# Editing a minibinder against *Caldimonas brevitalea* glutathione peroxidase

The target was glutathione peroxidase from *Caldimonas brevitalea*, possibly a single domain of it.

Target sequence: MPDRLSIDPKSPHHIAAVFQHEVAIRFNGKERFDVEEYCISEGWIRVPAGKTLDRKGKPLMIKLKGKVEASYK

Starting binder, 90 residues: SSSGSGLLSPEQFRKLKILLAEIKGQSEADQRDSLSETFRDHPEYFEDIVEALSEVGFSRRLVAEIAREAGVVEPAEAEAVLDRVFARNG

In silico complex, binder last:
Amino acid sequence: MPDRLSIDPKSPHHIAAVFQHEVAIRFNGKERFDVEEYCISEGWIRVPAGKTLDRKGKPLMIKLKGKVEASYK
Amino acid sequence: SSSGSGLLSPEQFRKLKILLAEIKGQSEADQRDSLSETFRDHPEYFEDIVEALSEVGFSRRLVAEIAREAGVVEPAEAEAVLDRVFARNG
């Protein structure tokens, strides 16, 4: 798994080949399903506050610090 | 609240508070890192973020320090927002 990964196709950290499989993200030992971006070495995830996009097309993204693990399912 | 200065929908604001409560359980260093990034990533949501932080129980002092470090609004504007929001906490 890459050290840093984003689901956003516009992100420089988007790696399309990774998303040919299901990805599991664990944060502080607990699997999460709301992760839009992670970094293992820096120890963070980015999570949207809601699915609704604002008028500028941007969700509110919150960075959470902790232990990140990523794997293929 | 009809004070509606923020751009967040009620759903977004509720979910923001849940995530901020998660941050509140972390070390102060991690809180500073996460919250300063949040302010910098979303300068247009400054007041909404401050309000959510107040509602989940962050201290005015910590929020003021982080807002200053993020530097997304003028110090006088940051203080005015903090005064307005934290007045409700007594």
């Amino acid at each position: 798994m890459p050290d840093r990964l984003s689901i956003d196709p516009k992100s420089p950290h988007h790696i399309a080949a990774v998303f040919q499989h299901e990805v599991a993200i664990r944060f502080n030992g607990k699997e999460r399903f709301d992760v839009e971006e992670y970094c293992i070495s820096e120890g963070w995830i980015r999570v949207p506050a809601g699915k609704t996009l604002d008028r500028k097309g941007k969700p509110l993204m919150i960075k959470l610090k902790g232990k990140v693990e990523a794997s293929y399912k | 609240s009809s004070s509606g200065s923020g751009l967040l929908s009620p759903e977004q604001f509720r979910k923001l508070k849940i995530l901020l409560a998660e941050i509140k359980g972390q070390s102060e260093a991690d809180q500073r890192d996460s919250l300063s990034e949040t302010f910098r990533d979303h300068p247009e949501y400054f007041e909404d973020i401050v309000e959510a932080l107040s509602e989940v129980g962050f201290s005015r002092r910590l929020v003021a320090e982080i807002a200053r470090e993020a530097g997304v609004v003028e110090p006088a504007e940051a203080e005015a927002v903090l005064d307005r929001v934290f007045a409700r906490n007594g």

The site comprised target strand residues, including F27, W44, R46–P48 and M61–K65, and neighbouring loops, including A49–T52 and L60. The binder faced it with helices 1 and 2 and their flanking loops. All structures and binding effects were model predictions, and experiments might show otherwise. Below, residues are the binder's unless labelled as the target's.

## 1. E44→D and Y45→F

Predicted binding after E44→D and Y45→F remained comparable to the starting design. In the loop after helix 2, D44 gained a backbone hydrogen bond to target R55 but, like E44, sat near the similarly charged target D54. F45 kept the tyrosine's contact with target L60 and added target T52 and D54. The extra contacts brought no net benefit, and neither edit was kept.

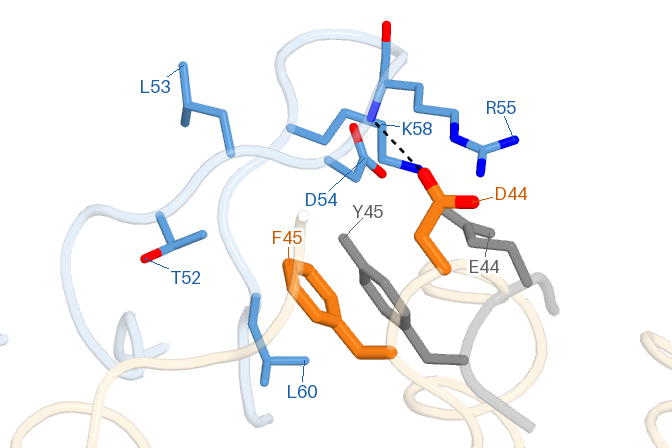
E44→D and Y45→F near target D54, R55 and L60, with old side chains gray, new ones orange and target residues blue. In every panel, a dashed line is a polar contact in that particular model; the discussion ignores those that don't recur across predictions.

## 2. D33→E and Y45→F

The model suggested that D33→E with Y45→F left affinity where it was. On helix 2, the longer E33 formed the same salt bridges to target K63 and K65 as D33, and F45 still lay against target L60. The chemistry was largely conserved, and the starting design remained the running best.

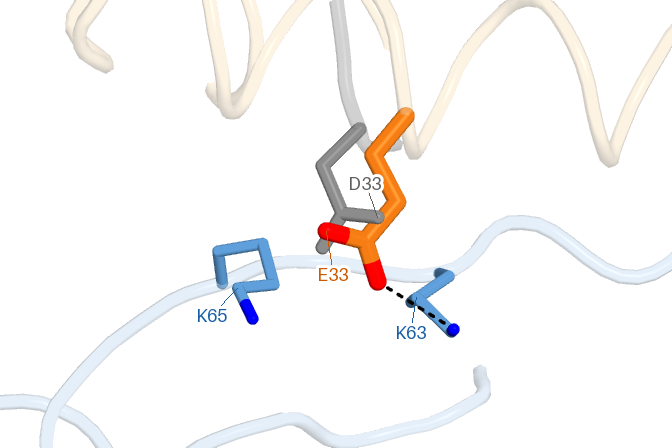
D33→E beside target K63 and K65.

## 3. Q26→H and E37→D

The variant with Q26→H and E37→D was expected to bind more strongly than the running best. Between the helices, Q26 had hydrogen-bonded to the backbone of target K65, whereas H26 rested against target F27, plausibly a favorable pairing of rings. On helix 2, shortening E37 moved its salt bridge from target R46 to target K63, which D33 released. Neither edit could be credited alone, and both were carried forward.

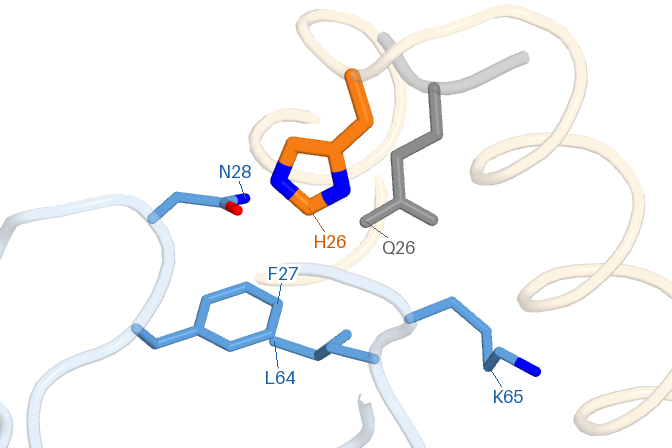
Q26→H among target F27, N28, L64 and K65.

## 4. K15→L and L19→V

Per the model, K15→L with L19→V probably impaired recognition of the target severely. On helix 1, L15 covered target A49 and G50 as the lysine had. The shorter V19 kept target I62 and gained L64, but no longer reached target V47 or A49, probably leaving this hydrophobic patch underfilled. E11 also lost its hydrogen bond to the target K51 backbone. The pair was discarded.

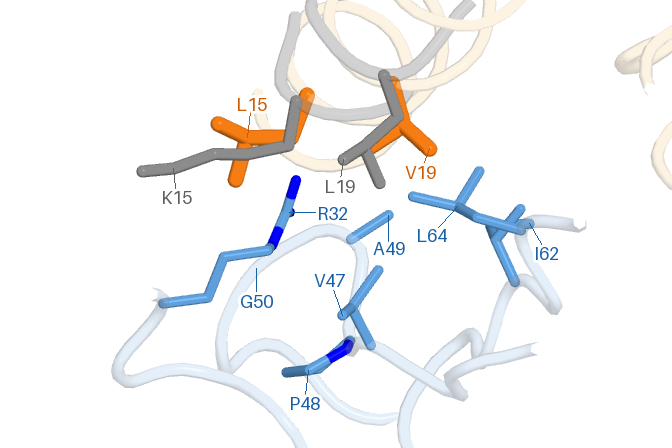
K15→L and L19→V facing target V47, A49, G50, I62 and L64.

## 5. D33→Y and D37→Y

With D33→Y and D37→Y, the binder was predicted to hold the target more tightly. D33 had touched only target K65; Y33 spread across target W44, K63 and K65 and hydrogen-bonded to that K63. Y37 gave up the aspartate's salt bridge but stayed against target K63. Aromatic rings can cover the long aliphatic stems of lysines, which may have outweighed the lost charge pairing. This candidate became the running best.

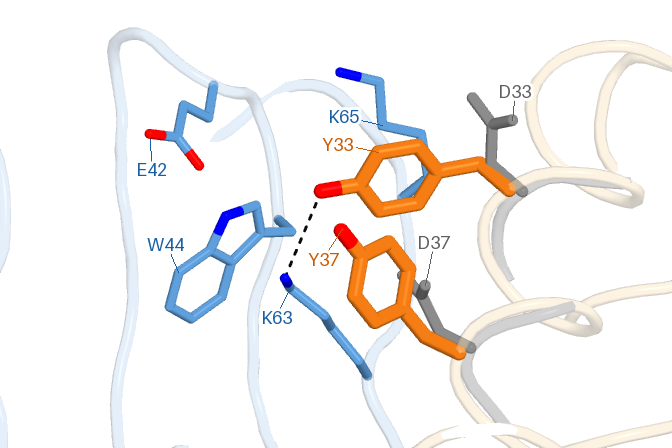
D33→Y and D37→Y beside target W44, K63 and K65.

## 6. H26→Q and E44→D

Computed binding deteriorated after H26→Q and E44→D. Q26 regained its hydrogen bond to the target K65 backbone but gave up target F27. D44 formed a salt bridge with target K56, where E44 had no stable partner. Because E44→D had been tolerated in candidate 1, the lost ring contact was the likelier cause. H26 and E44 were retained.

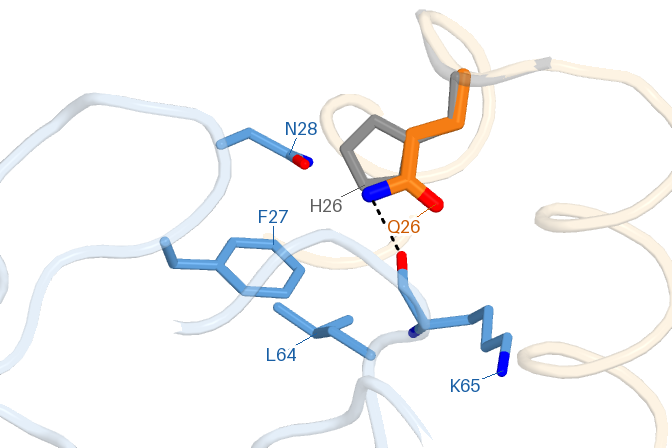
H26→Q near target F27 and K65.

## 7. K15→R and Y45→F

The model put affinity after K15→R and Y45→F at about its previous level. R15 preserved a long, positive side chain over target A49 and G50, and F45 preserved a ring against target L60. The tyrosine hydroxyl again seemed dispensable. The running best was unchanged.

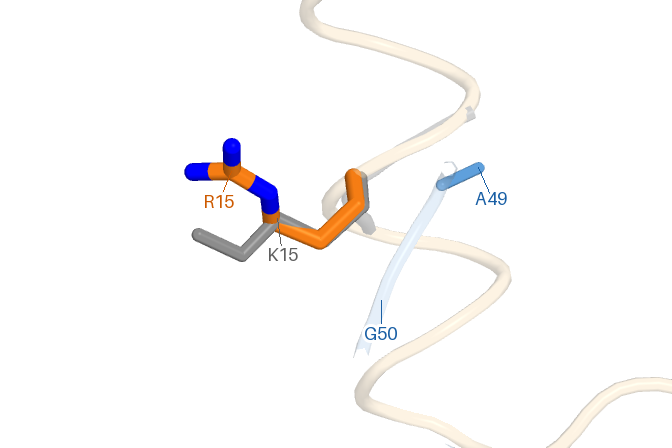
K15→R beside target A49 and G50.

## 8. Q12→E and L19→I

Weaker binding than the running best was expected for Q12→E with L19→I. On helix 1, E12 replaced simple packing against target T52 with hydrogen bonds to it, but E11 lost its hold on target G50–T52. I19 kept the leucine's partners and added target L64. Displacement of E11 or the altered branching at position 19 may have been responsible, and neither edit was kept.

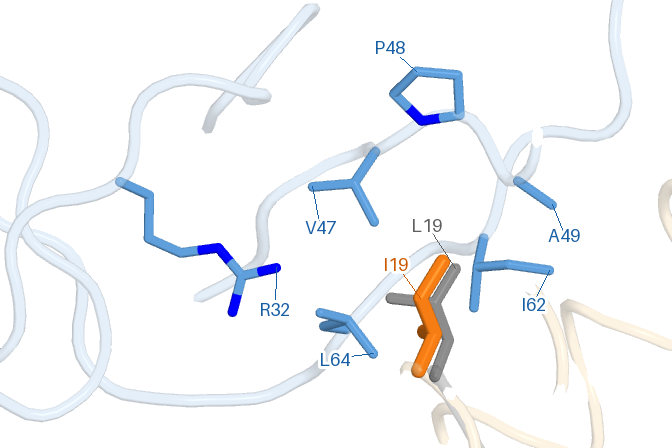
L19→I among target V47, A49, I62 and L64.

## 9. Q12→S and S34→Q

According to the model, Q12→S with S34→Q probably harmed recognition greatly. S12 hydrogen-bonded to target K51 and T52, while E11 lost target G50 and T52, and L8 slid from target L60 to T52. On helix 2, Q34 kept the serine's bond to the target K65 backbone and added packing on target L64 and K65. The new contacts apparently did not compensate for the rearrangement, and the candidate was dropped.

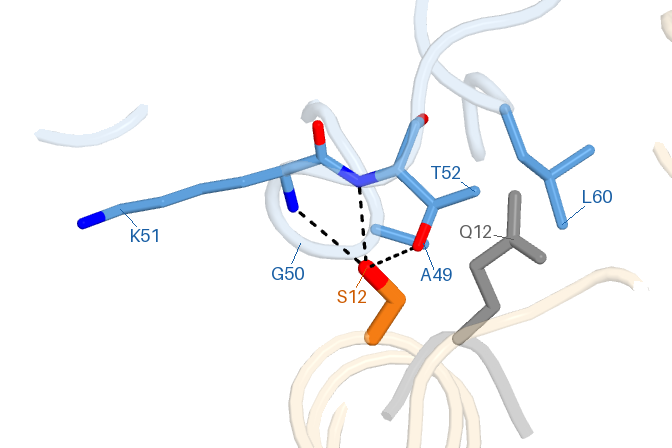
Q12→S beside target G50, K51 and T52.

## 10. K15→L and L19→F

The binder carrying K15→L and L19→F was predicted to bind far more loosely. L15 kept target A49 but lost G50. The bulkier F19 added target P48 to the leucine's contacts, yet L16 came away from target I62 and E11 from target G50 and K51. The ring may have crowded the helix, although K15→L, shared with candidate 4, could also have contributed. Both edits were rejected.

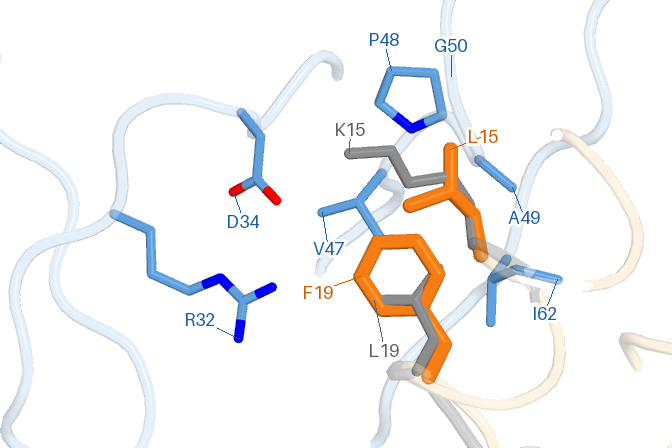
K15→L and L19→F facing target V47–G50 and I62.

## 11. L8→A and S34→D

Modelled binding deteriorated sharply after L8→A and S34→D. In the loop before helix 1, A8 was too short to keep the leucine's contact with target L60. D34 retained the bond to the target K65 backbone and pressed against target K63–K65, while Y33 lost target W44. Reduced hydrophobic cover and a charge held close to the strand were both plausible costs. The running best stood.

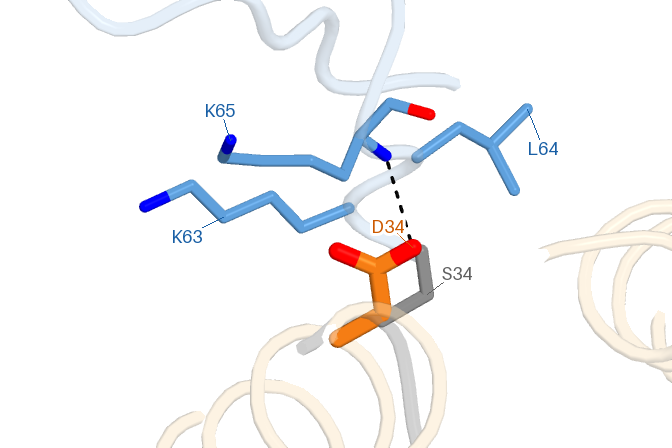
S34→D against target K63, L64 and K65.

## 12. E11→D and E22→D

The model suggested that E11→D and E22→D left affinity much lower than before. E11 had packed against target G50 and hydrogen-bonded to the target K51 backbone and T52; D11 hardly reached them. Further along helix 1, D22 lost the glutamate's salt bridge to target R32 and its contact with target L64. Charge was unchanged, so reach appeared to matter, and the glutamates were retained.

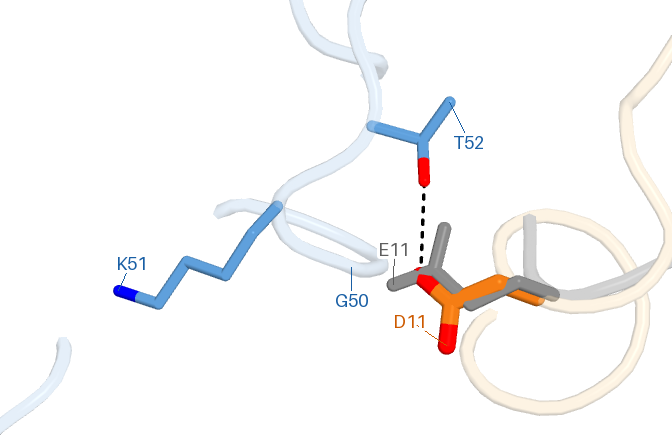
E11→D near target G50, K51 and T52.

## 13. S9→K and L19→M

The variant with S9→K and L19→M was expected to bind more weakly than the running best. Just before helix 1, K9 lay against target T52, which the serine had only grazed. M19 met the same target residues as leucine. E11 again lost target G50 and K51, a possible cause that could not be assigned to either edit. Neither was adopted.

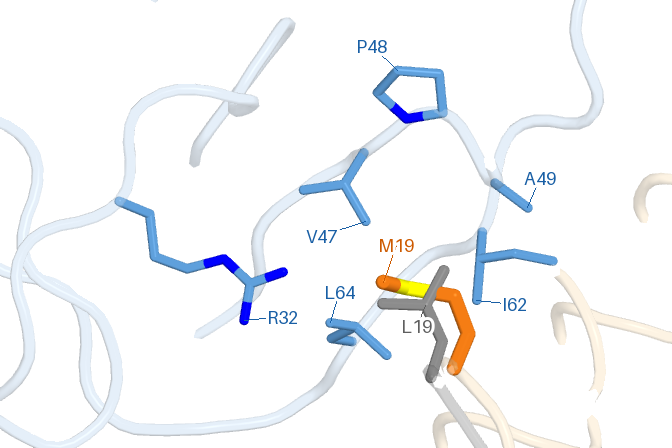
L19→M facing target V47, A49 and I62.

## 14. L19→H and S34→T

Per the model, L19→H with S34→T probably impaired recognition. H19 kept the leucine's contacts and hydrogen-bonded to the target P48 backbone, while T34 added a bond to the target K63 backbone. However, I23 lost target L64, and a polar ring probably suited the hydrophobic patch less well than leucine. The pair was discarded.

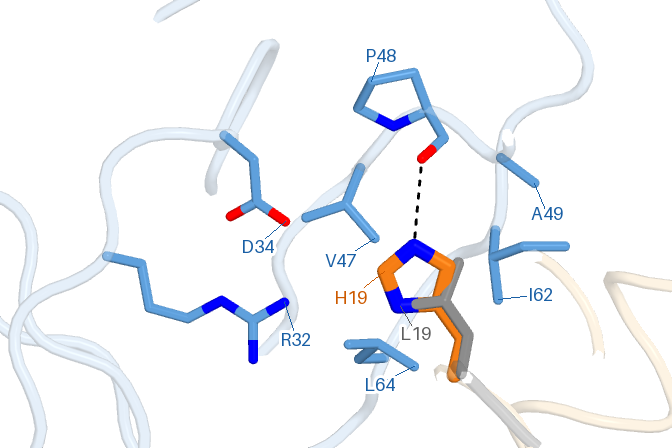
L19→H among target V47, P48, A49 and I62.

## 15. K15→R and L16→Q

With K15→R and L16→Q, predicted binding was far looser, and the model could not place the binder reliably, so new contacts could not be described. On helix 1, L16 had covered target L60 and I62. Since K15→R was tolerated in candidate 7, a polar amide at this hydrophobic position was the likelier cause. The running best was unchanged.

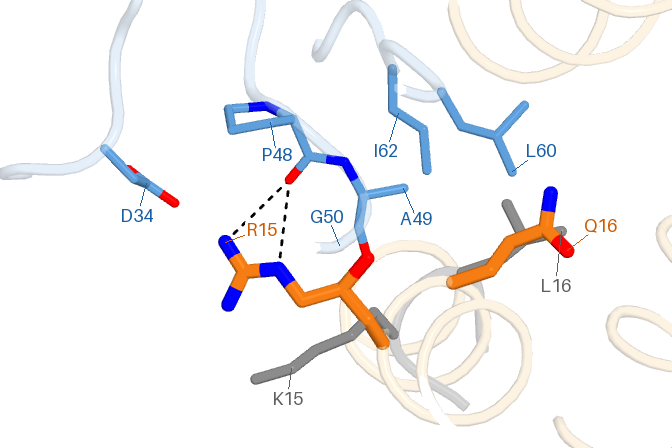
K15→R and L16→Q with target A49, G50, L60 and I62.

## 16. K15→V and D41→E

Predicted binding deteriorated after K15→V and D41→E. V15 still touched target A49 and G50. At the end of helix 2, D41 had only grazed target R46, and E41 found no stable partner. Y45 lost target L60, while Y37 gained target R46 and I62. These mixed changes did not clearly explain the decline, and neither edit was kept.

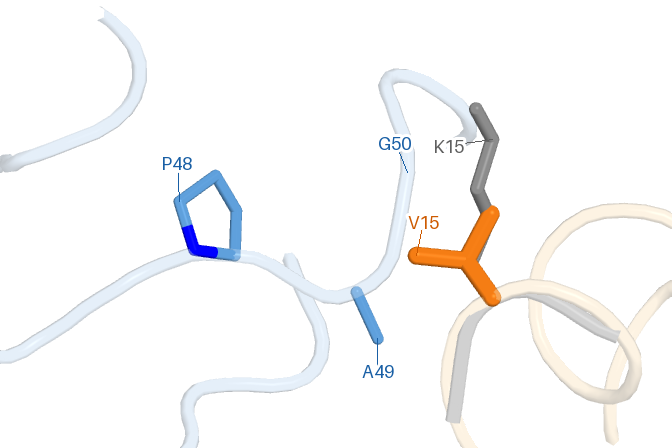
K15→V beside target P48, A49 and G50.

## 17. Y37→F and T38→D

The model indicated much lower affinity after Y37→F and T38→D. F37 stayed on target K63 and added target R46. T38 had scarcely met target I62, whereas D38 packed against it and hydrogen-bonded to the target K63 backbone. Burying a carboxylate beside isoleucine was probably costly, though loss of the tyrosine hydroxyl could not be excluded. The candidate was dropped.

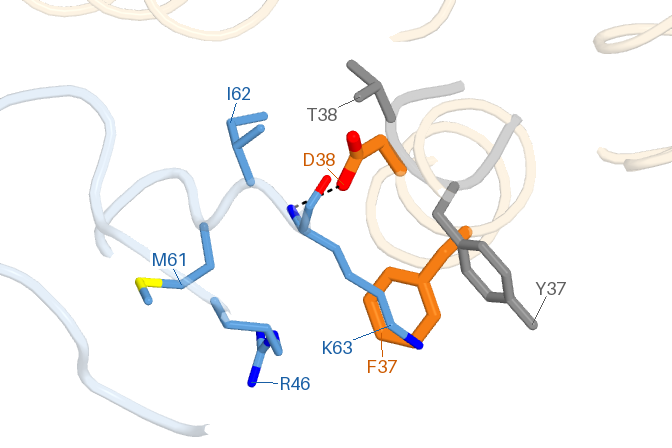
Y37→F and T38→D near target R46, I62 and K63.

## 18. Y33→R and D41→E

Binding on par with the running best was expected for Y33→R with D41→E. R33 kept only target K65 of the tyrosine's partners, but Y37 took over target W44, and E41 now formed salt bridges with target R46 and K63. These gains may have offset the lost ring. The running best was retained.

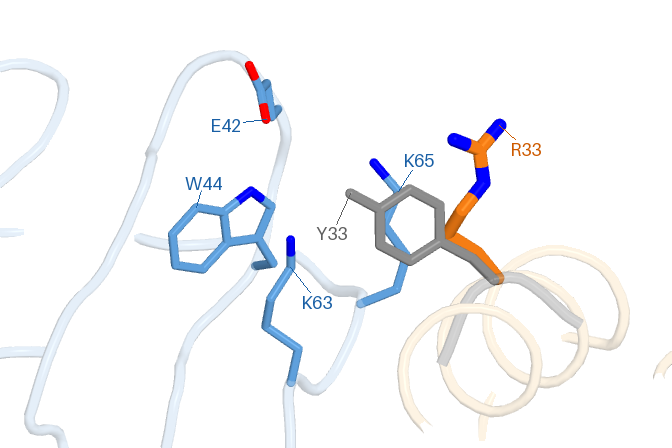
Y33→R beside target W44, K63 and K65.

## 19. D30→Y and H42→L

Per the model, D30→Y with H42→L probably impaired recognition severely. Early in helix 2, Y30 kept the aspartate's contact with target K65 and added hydrogen bonds to its backbone and to target N28. In the following loop, L42 still touched target L60 but could not make the histidine's bond to the target M61 backbone. The binder shifted, with Q12, L19 and I23 losing target T52, A49 and L64, respectively. Either edit might have unseated it, and both were rejected.

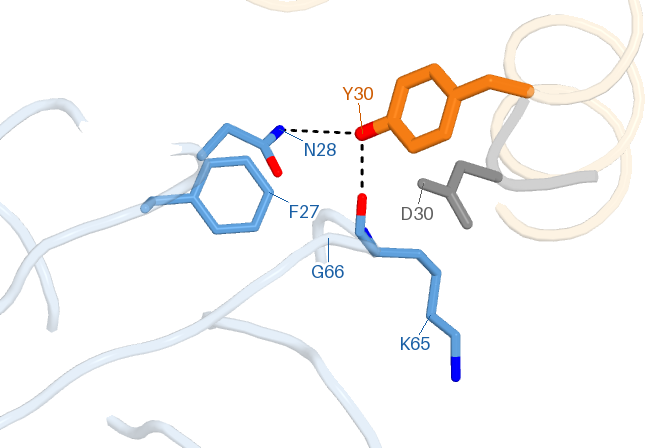
D30→Y near target N28 and K65.

## The best design

Candidate 5 was the overall best, carrying Q26→H, D33→Y and E37→Y (by way of aspartate). It had a confidently modelled interface and was predicted to bind far better than the starting design.

Final sequence: SSSGSGLLSPEQFRKLKILLAEIKGHSEADQRYSLSYTFRDHPEYFEDIVEALSEVGFSRRLVAEIAREAGVVEPAEAEAVLDRVFARNG

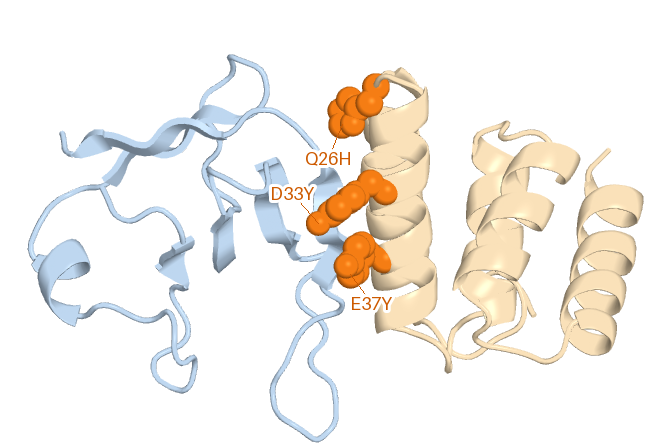
The final complex, with the target pale blue, the binder pale orange and side chains that differ from the start as orange spheres.

## What the target wants from a binder

Because edits came in pairs, preferences at single positions remained inferences. The predictions favored aliphatic side chains at L8, L16, L19 and I23, covering target V47, A49, L60, I62 and L64. Every candidate that replaced L19 fared worse. Around this core, they favored the reach of glutamate at E11 and E22, toward target G50–T52 and R32, and a long, positive residue at position 15.

Elsewhere, the predictions favored H26 against target F27 and tyrosines at positions 33 and 37 over target W44, K63 and K65, although R33 was tolerated alongside E41. They also favored keeping S34 and H42, which hydrogen-bonded to the target backbone, and either tyrosine or phenylalanine at position 45 on target L60.

The changes to avoid were polar or shortened residues in the hydrophobic core, carboxylates at positions 34 and 38, and anything that displaced E11. Added hydrogen bonds often accompanied weaker predicted binding when established contacts were lost.